# Reshaping a minibinder against a bacterial nucleotidyltransferase domain

The target was a bacterial nucleotidyltransferase domain-containing protein.

Target sequence: MIDQKTLDDIIRRVVDAVQPEKIILFGSAARDGLHVANDIDLLVIRDGRTLELMRSIYRNLQGVGAAVDAVVVSPQDVERFGDSHALVIKPALREGRVVYESDRSLTTGSKNSYDQVRRTAP

Starting minibinder: MFFFDLAYKVISENKKRIKETKDKKEKERLKKEFIEFLEDNIEITKEDIEALKEIIRLKDDENRELYKVLLKDLKKYLKWLKKLKKEVKN

Computed backbone of the complex, before any changes:
Amino acid sequence: MIDQKTLDDIIRRVVDAVQPEKIILFGSAARDGLHVANDIDLLVIRDGRTLELMRSIYRNLQGVGAAVDAVVVSPQDVERFGDSHALVIKPALREGRVVYESDRSLTTGSKNSYDQVRRTAP
Amino acid sequence: MFFFDLAYKVISENKKRIKETKDKKEKERLKKEFIEFLEDNIEITKEDIEALKEIIRLKDDENRELYKVLLKDLKKYLKWLKKLKKEVKN
Repeated sequence: MIDQKTLDDIIRRVVDAVQPEKIILFGSAARDGLHVANDIDLLVIRDGRTLELMRSIYRNLQGVGAAVDAVVVSPQDVERFGDSHALVIKPALREGRVVYESDRSLTTGSKNSYDQVRRTAP
Repeated sequence: MFFFDLAYKVISENKKRIKETKDKKEKERLKKEFIEFLEDNIEITKEDIEALKEIIRLKDDENRELYKVLLKDLKKYLKWLKKLKKEVKN
């Protein structure tokens, strides 16, 4: 069982770590409520180097007192439904609940490592 | 994986451009630019490997095996980049 105070702390820690565009809660906590859930599943939408962002999130979640699965995807990944995260993105968008959204809907955006790869000098 | 597909395209385009360039001086300049690109990617991939190692250490759940598979794929990609850099330098 997970209470709302613990969920609020988890969300705060994720926001502090990576300042995401949006966080979507999914899985049993979103479908059936916190009282049924034994863990928290989050889709964290944030442009940037996803593995570095995930590391920052897990570092900042240490000691929070709940099992948290946080997966970081870029806004482009959400649009495409592609790659290794497709099995997470679809359930989160279909069944999930937005638990955080930034006040800014648009960014000129930081670049992930592969966007830097594509931007060779002209 | 999505990362690898895009990087593969950029690498293929650079290899083609170098092959099709007739002027020896221009070809050597393109090779140098491609080597710098490969060096940047090698460094980024090393950083991703270290981040993923720490994620695996910090998480004790069912996703750990998925992350271990990704780690193996990143290590293979790093080896491929290093081999490609060596081949271009010849």

All structures here were modeled, so every effect on binding is a prediction, not a measurement.

## Step 1: D48Q

With D48Q, in the binder's second helix, predicted affinity fell, and the starting sequence remained the working design. The aspartate had formed a salt bridge with target R49 and rested against target L51. The variant could not be placed reliably on the target, plausibly because neutral glutamine cannot supply the charge that pairs with arginine.

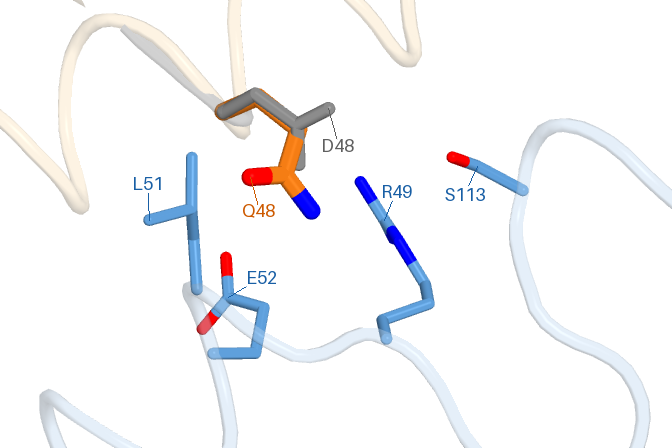
D48Q laid onto the earlier pose, with the old side chain gray, the new one orange, and target R49, L51, E52 and S113 blue. Dashes in these pictures mark polar contacts in a single prediction; the discussion ignores those that don't recur across predictions.

## Step 2: L6K

L6K, in the binder's first helix, left predicted affinity about the same and was not kept. Neither leucine nor lysine made a lasting contact with the target. Nearby, binder F2 lost its packing against target R80, at no apparent cost.

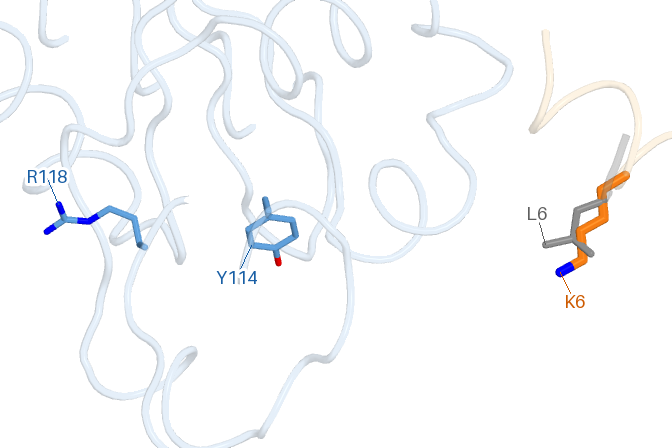
L6K, shown with target Y114 and R118.

## Step 3: V10Q

Predicted affinity was essentially unchanged by V10Q, a turn further along that helix, so valine stayed. Neither side chain engaged the target steadily. The pose shifted: binder F2 traded target R80 for L87, and binder K59 gained a hydrogen bond to the backbone of target V68.

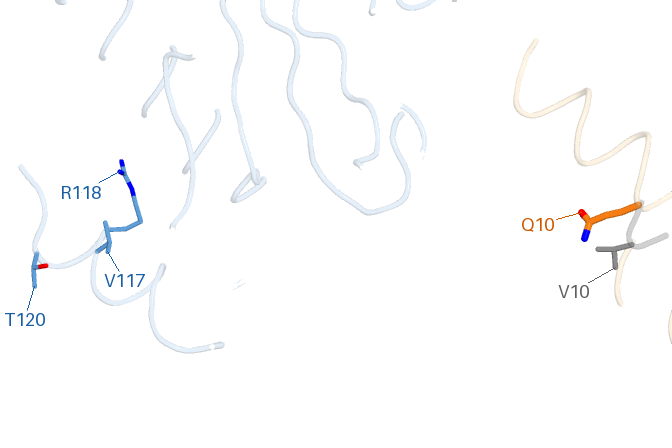
V10Q, shown with target V117, R118 and T120.

## Step 4: E50G

The E50G variant was expected to be a weaker binder and was dropped. This second-helix glutamate had only grazed target R55, so its contacts hardly explain the result. The variant had no dependable pose, and flexible glycine may have destabilized the helix that carried most of the interface.

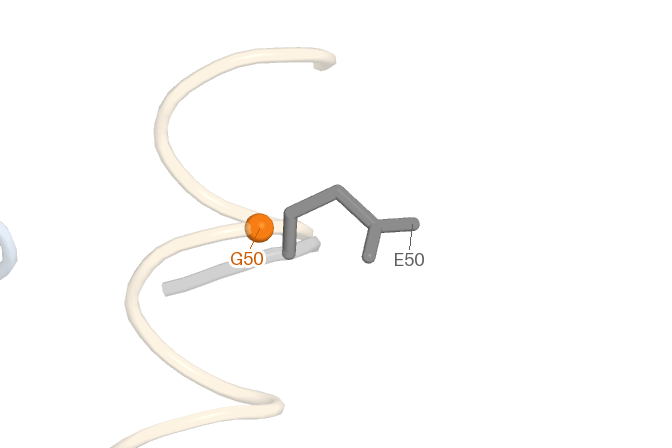
E50G, with no target residue close enough to draw.

## Step 5: I55V

I55V lowered predicted affinity and was set aside. From the binder's second helix, isoleucine had nestled among L51, M54, R55 and Y58 on a target helix. Valine is also hydrophobic but one carbon smaller. Its pose was uncertain, though it probably filled this patch less well.

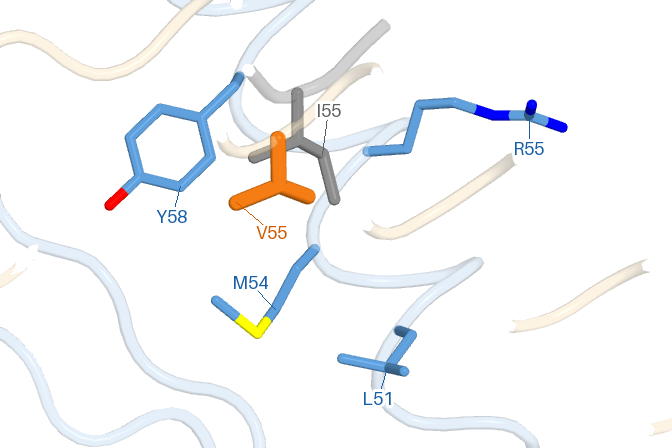
I55V, shown with target L51, M54, R55 and Y58.

## Step 6: M1V, E54R and N63G

When M1V, E54R and N63G were made together, predicted affinity fell, and none was kept. Binder M1 had no stable contact, and N63 only brushed target D69. E54, on the binder's second helix, had formed salt bridges with target R55 and R59. Placing another arginine beside those two could cause repulsion, but the variant had no clear pose, and this step did not separate the three substitutions.

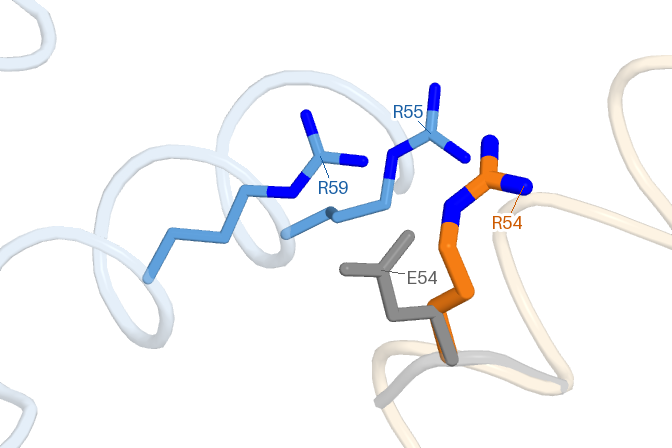
E54R laid onto the earlier pose, with target R55 and R59.

## Step 7: F3D

With F3D, in the binder's opening loop, predicted affinity rose, and this variant became the working design. Phenylalanine had made no consistent contact, whereas aspartate lightly touched target R80. As the pose shifted, binder F2 left R80, and binder K59 swapped its hydrogen bond with target Y58 for one with the backbone of target V68. Attraction between aspartate and arginine may have helped, although so faint a contact is an incomplete explanation.

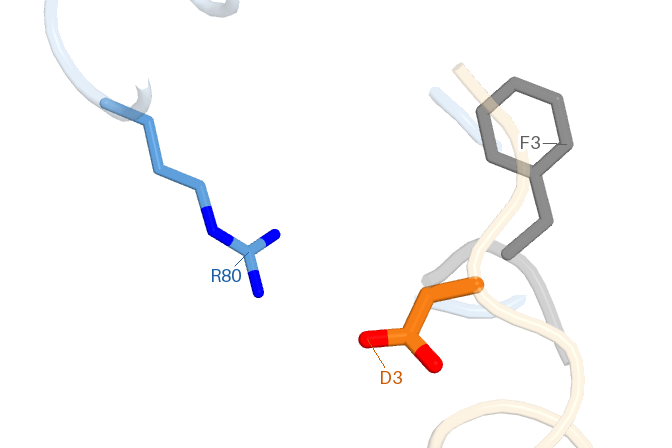
F3D with target R80, the old binder laid onto the new pose.

## Step 8: E54Y

E54Y was expected to give a weaker binder, so glutamate stayed. It had both packed against target R55 and R59 and paired with their charges. No reliable pose emerged with tyrosine. An aromatic ring can stack on arginine, but that apparently could not replace the salt bridges.

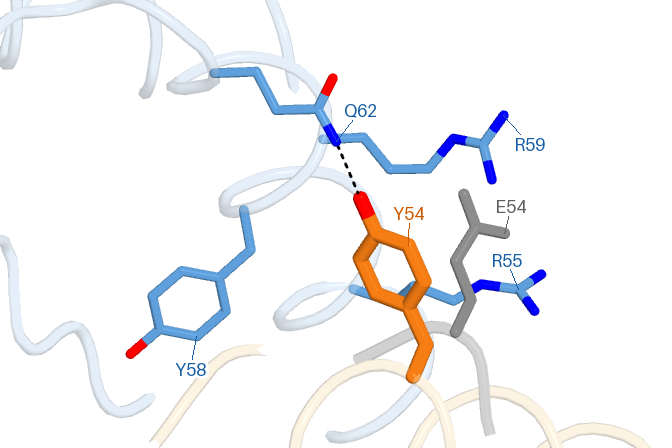
E54Y, shown with target R55, Y58, R59 and Q62.

## Step 9: D3Y

Predicted affinity fell with D3Y, and the working design retained aspartate. Its light touch on target R80 gave way to an uncertain placement of the whole binder. Both aromatic residues tried here fared worse than aspartate, suggesting that a small, acidic side chain suited this loop.

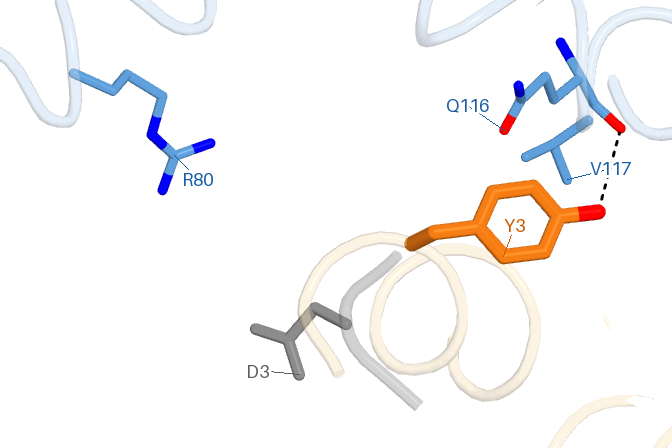
D3Y, shown with target R80, Q116 and V117.

## Step 10: I55D

The I55D variant was expected to be a far weaker binder and was discarded. Isoleucine had fitted against target L51, M54, R55 and Y58, while aspartate yielded no trustworthy pose. Burying a charge on this largely nonpolar surface would be costly even with an arginine nearby. Together with I55V, this suggested that both size and hydrophobicity mattered.

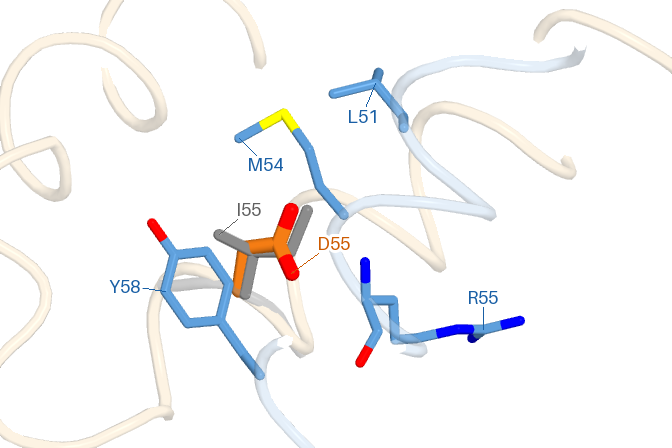
I55D laid onto the earlier pose, with target L51, M54, R55 and Y58.

## Step 11: E54L

After E54L, predicted affinity fell sharply, and the substitution was rejected. Leucine favors helices and could pack against the stems of target R55 and R59, but it cannot form glutamate's salt bridges with them. The pose was unresolved, with the missing charge again a likely cause.

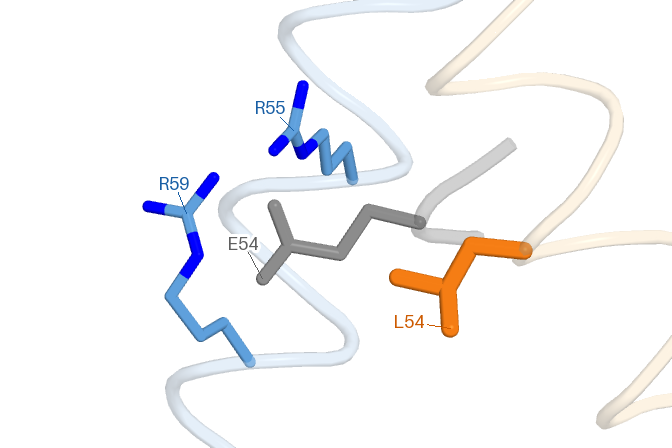
E54L, shown with target R55 and R59.

## Step 12: F37M

F37M, in the binder's second helix, made little difference to predicted affinity and was not adopted. Neither hydrophobic side chain held a steady contact with the target at this stage. Binder K59 regained its hydrogen bond to target Y58 without evident benefit.

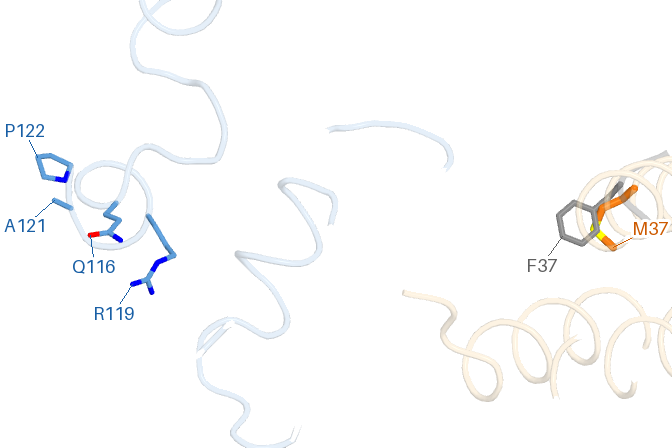
F37M, shown with target Q116, R119, A121 and P122.

## Step 13: E33P, E54S and K59G

Combining E33P, E54S and K59G brought a large fall in predicted affinity, and all three were dropped. Binder E33 had no regular partner, E54 had bridged target R55 and R59, and K59 had leaned on target Y58 while bonding to the V68 backbone. The variant could not be positioned with confidence. Proline may have disrupted the second helix, serine removed a charge, and glycine may have loosened the following loop, but their shares of the loss are unknown.

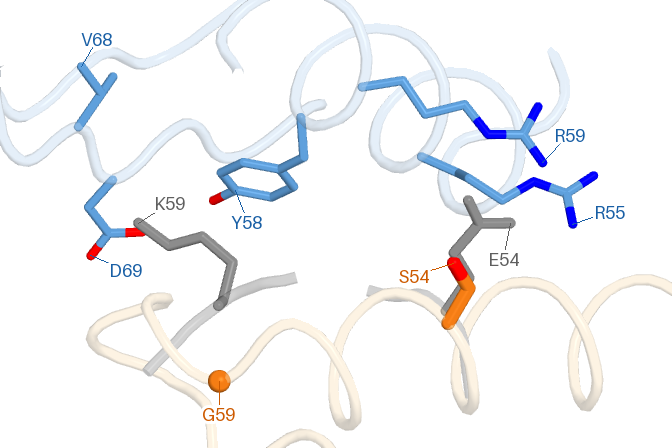
E54S and K59G laid onto the earlier pose, with target R55, Y58, R59, V68 and D69.

## Step 14: I11K

The I11K variant was expected to be a stronger binder and became the working design. On the binder's first helix, isoleucine had made no lasting contact, but the longer lysine donated a hydrogen bond to the backbone of target R119. The pose shifted, bringing binder F2 and F37 against R119 and binder L6 against target T120, while binder L52 left target L51. The gain may have come from this broader engagement of the target's C-terminal stretch.

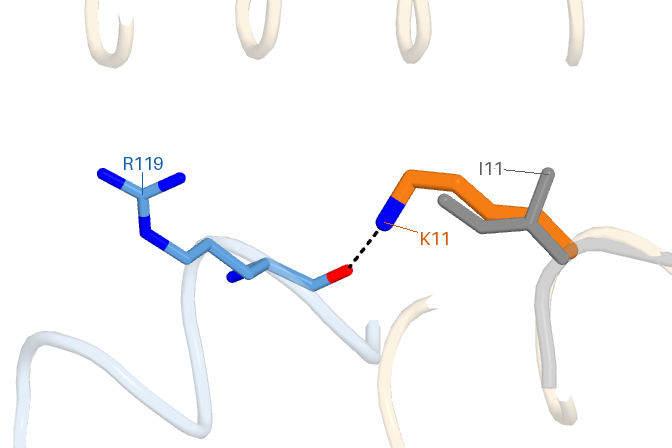
I11K, shown with target R119.

## Step 15: D60K, D61G and E62K

When D60K, D61G and E62K were made together, predicted affinity rose, and all three joined the working design. They sat where a binder loop entered the third helix. D61 had been near target D69, and E62 near target D39 and D69, setting acid against acid. Afterward, K62 formed a salt bridge with D39 and G61 had no steady contact, while position 60 had none before or after. Replacing repulsion with attraction is a reasonable explanation, though the credit belongs to the group.

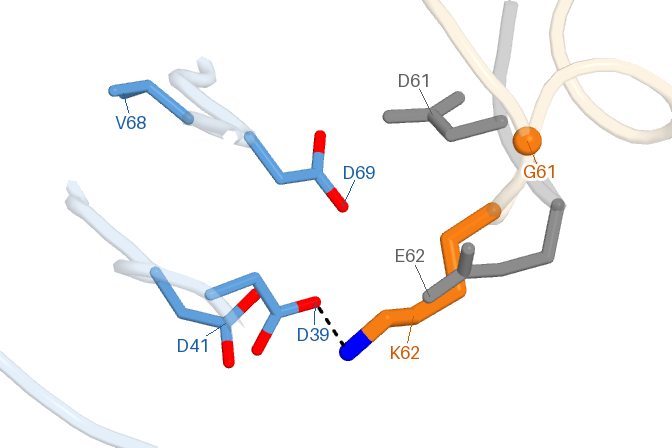
E62K and D61G, shown with target D39, D41, V68 and D69.

## Step 16: E54D

Predicted affinity held about level with E54D, and glutamate was retained. The shorter aspartate preserved the packing against target R55 and the salt bridges with R55 and R59, while the backbone of binder L58 gained a hydrogen bond to target Q62. Beside the tyrosine and leucine results, this implied that negative charge mattered more than length.

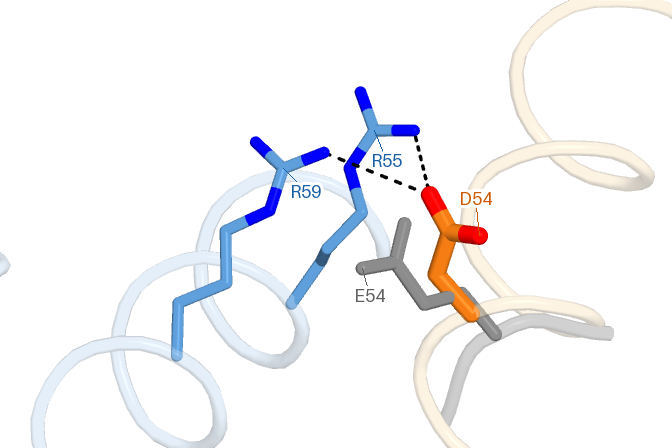
E54D, shown with target R55 and R59.

## Step 17: K59S

K59S raised predicted affinity and was carried forward. This loop lysine had packed against target Y58 and formed a salt bridge with target D69, whereas serine only skimmed both. However, binder K60 now rested on target A67, and the backbones of binder K62 and N63 formed hydrogen bonds to D69. The smaller side chain may have let the loop settle closer, outweighing the lost salt bridge.

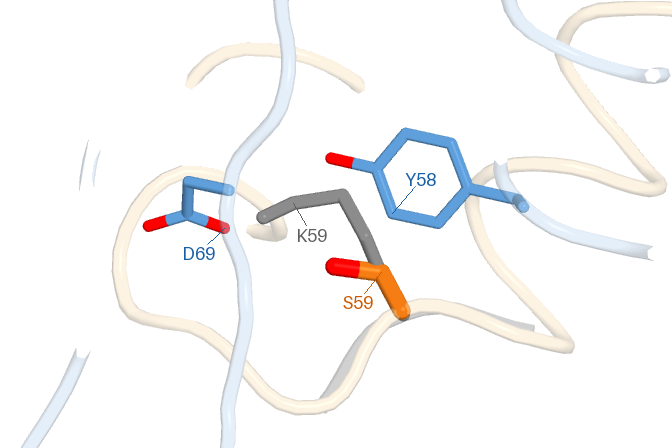
K59S, shown with target Y58 and D69.

## The resulting design

The best design carried F3D, I11K, K59S, D60K, D61G and E62K. It was expected to be a far stronger binder than the start, and its interface was modeled with confidence.

Final sequence: MFDFDLAYKVKSENKKRIKETKDKKEKERLKKEFIEFLEDNIEITKEDIEALKEIIRLSKGKNRELYKVLLKDLKKYLKWLKKLKKEVKN

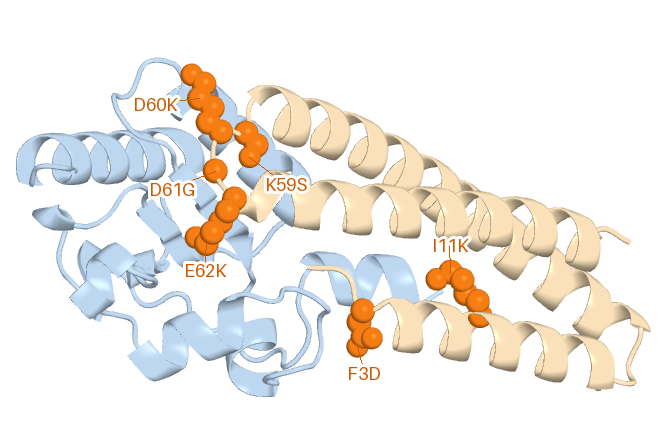
The final complex, with the target pale blue, the binder pale orange, and side chains that differ from the start as orange spheres.

## What this target wants from a binder

The predictions favored a binder helix combining hydrophobic packing with acidic side chains. Position 55 did best as isoleucine, against target M54, R55 and Y58. Position 54 called for glutamate or aspartate facing target R55 and R59, and position 48 for aspartate, which ultimately paired with target R49 and R119.

Near target D39, D41 and D69, the preferred charge reversed. There the models favored a small serine at binder position 59, followed by a stretch cleared of acids, with K62 pairing with D39 and D41. Toward the binder's N-terminus, they favored aspartate at position 3 and a lysine at 11 reaching the backbone of target R119. Binder F2, L6, V10 and F37 added hydrophobic packing around target R119 and T120, although substitutions at the latter three had made little difference in earlier poses.

The predictions argued against shrinking or charging binder position 55, removing the negative charge at 48 or 54, and placing an aromatic ring at 3. Glycine within the second helix was also disfavored, as, less certainly, were proline there and acids facing the target's acidic patch.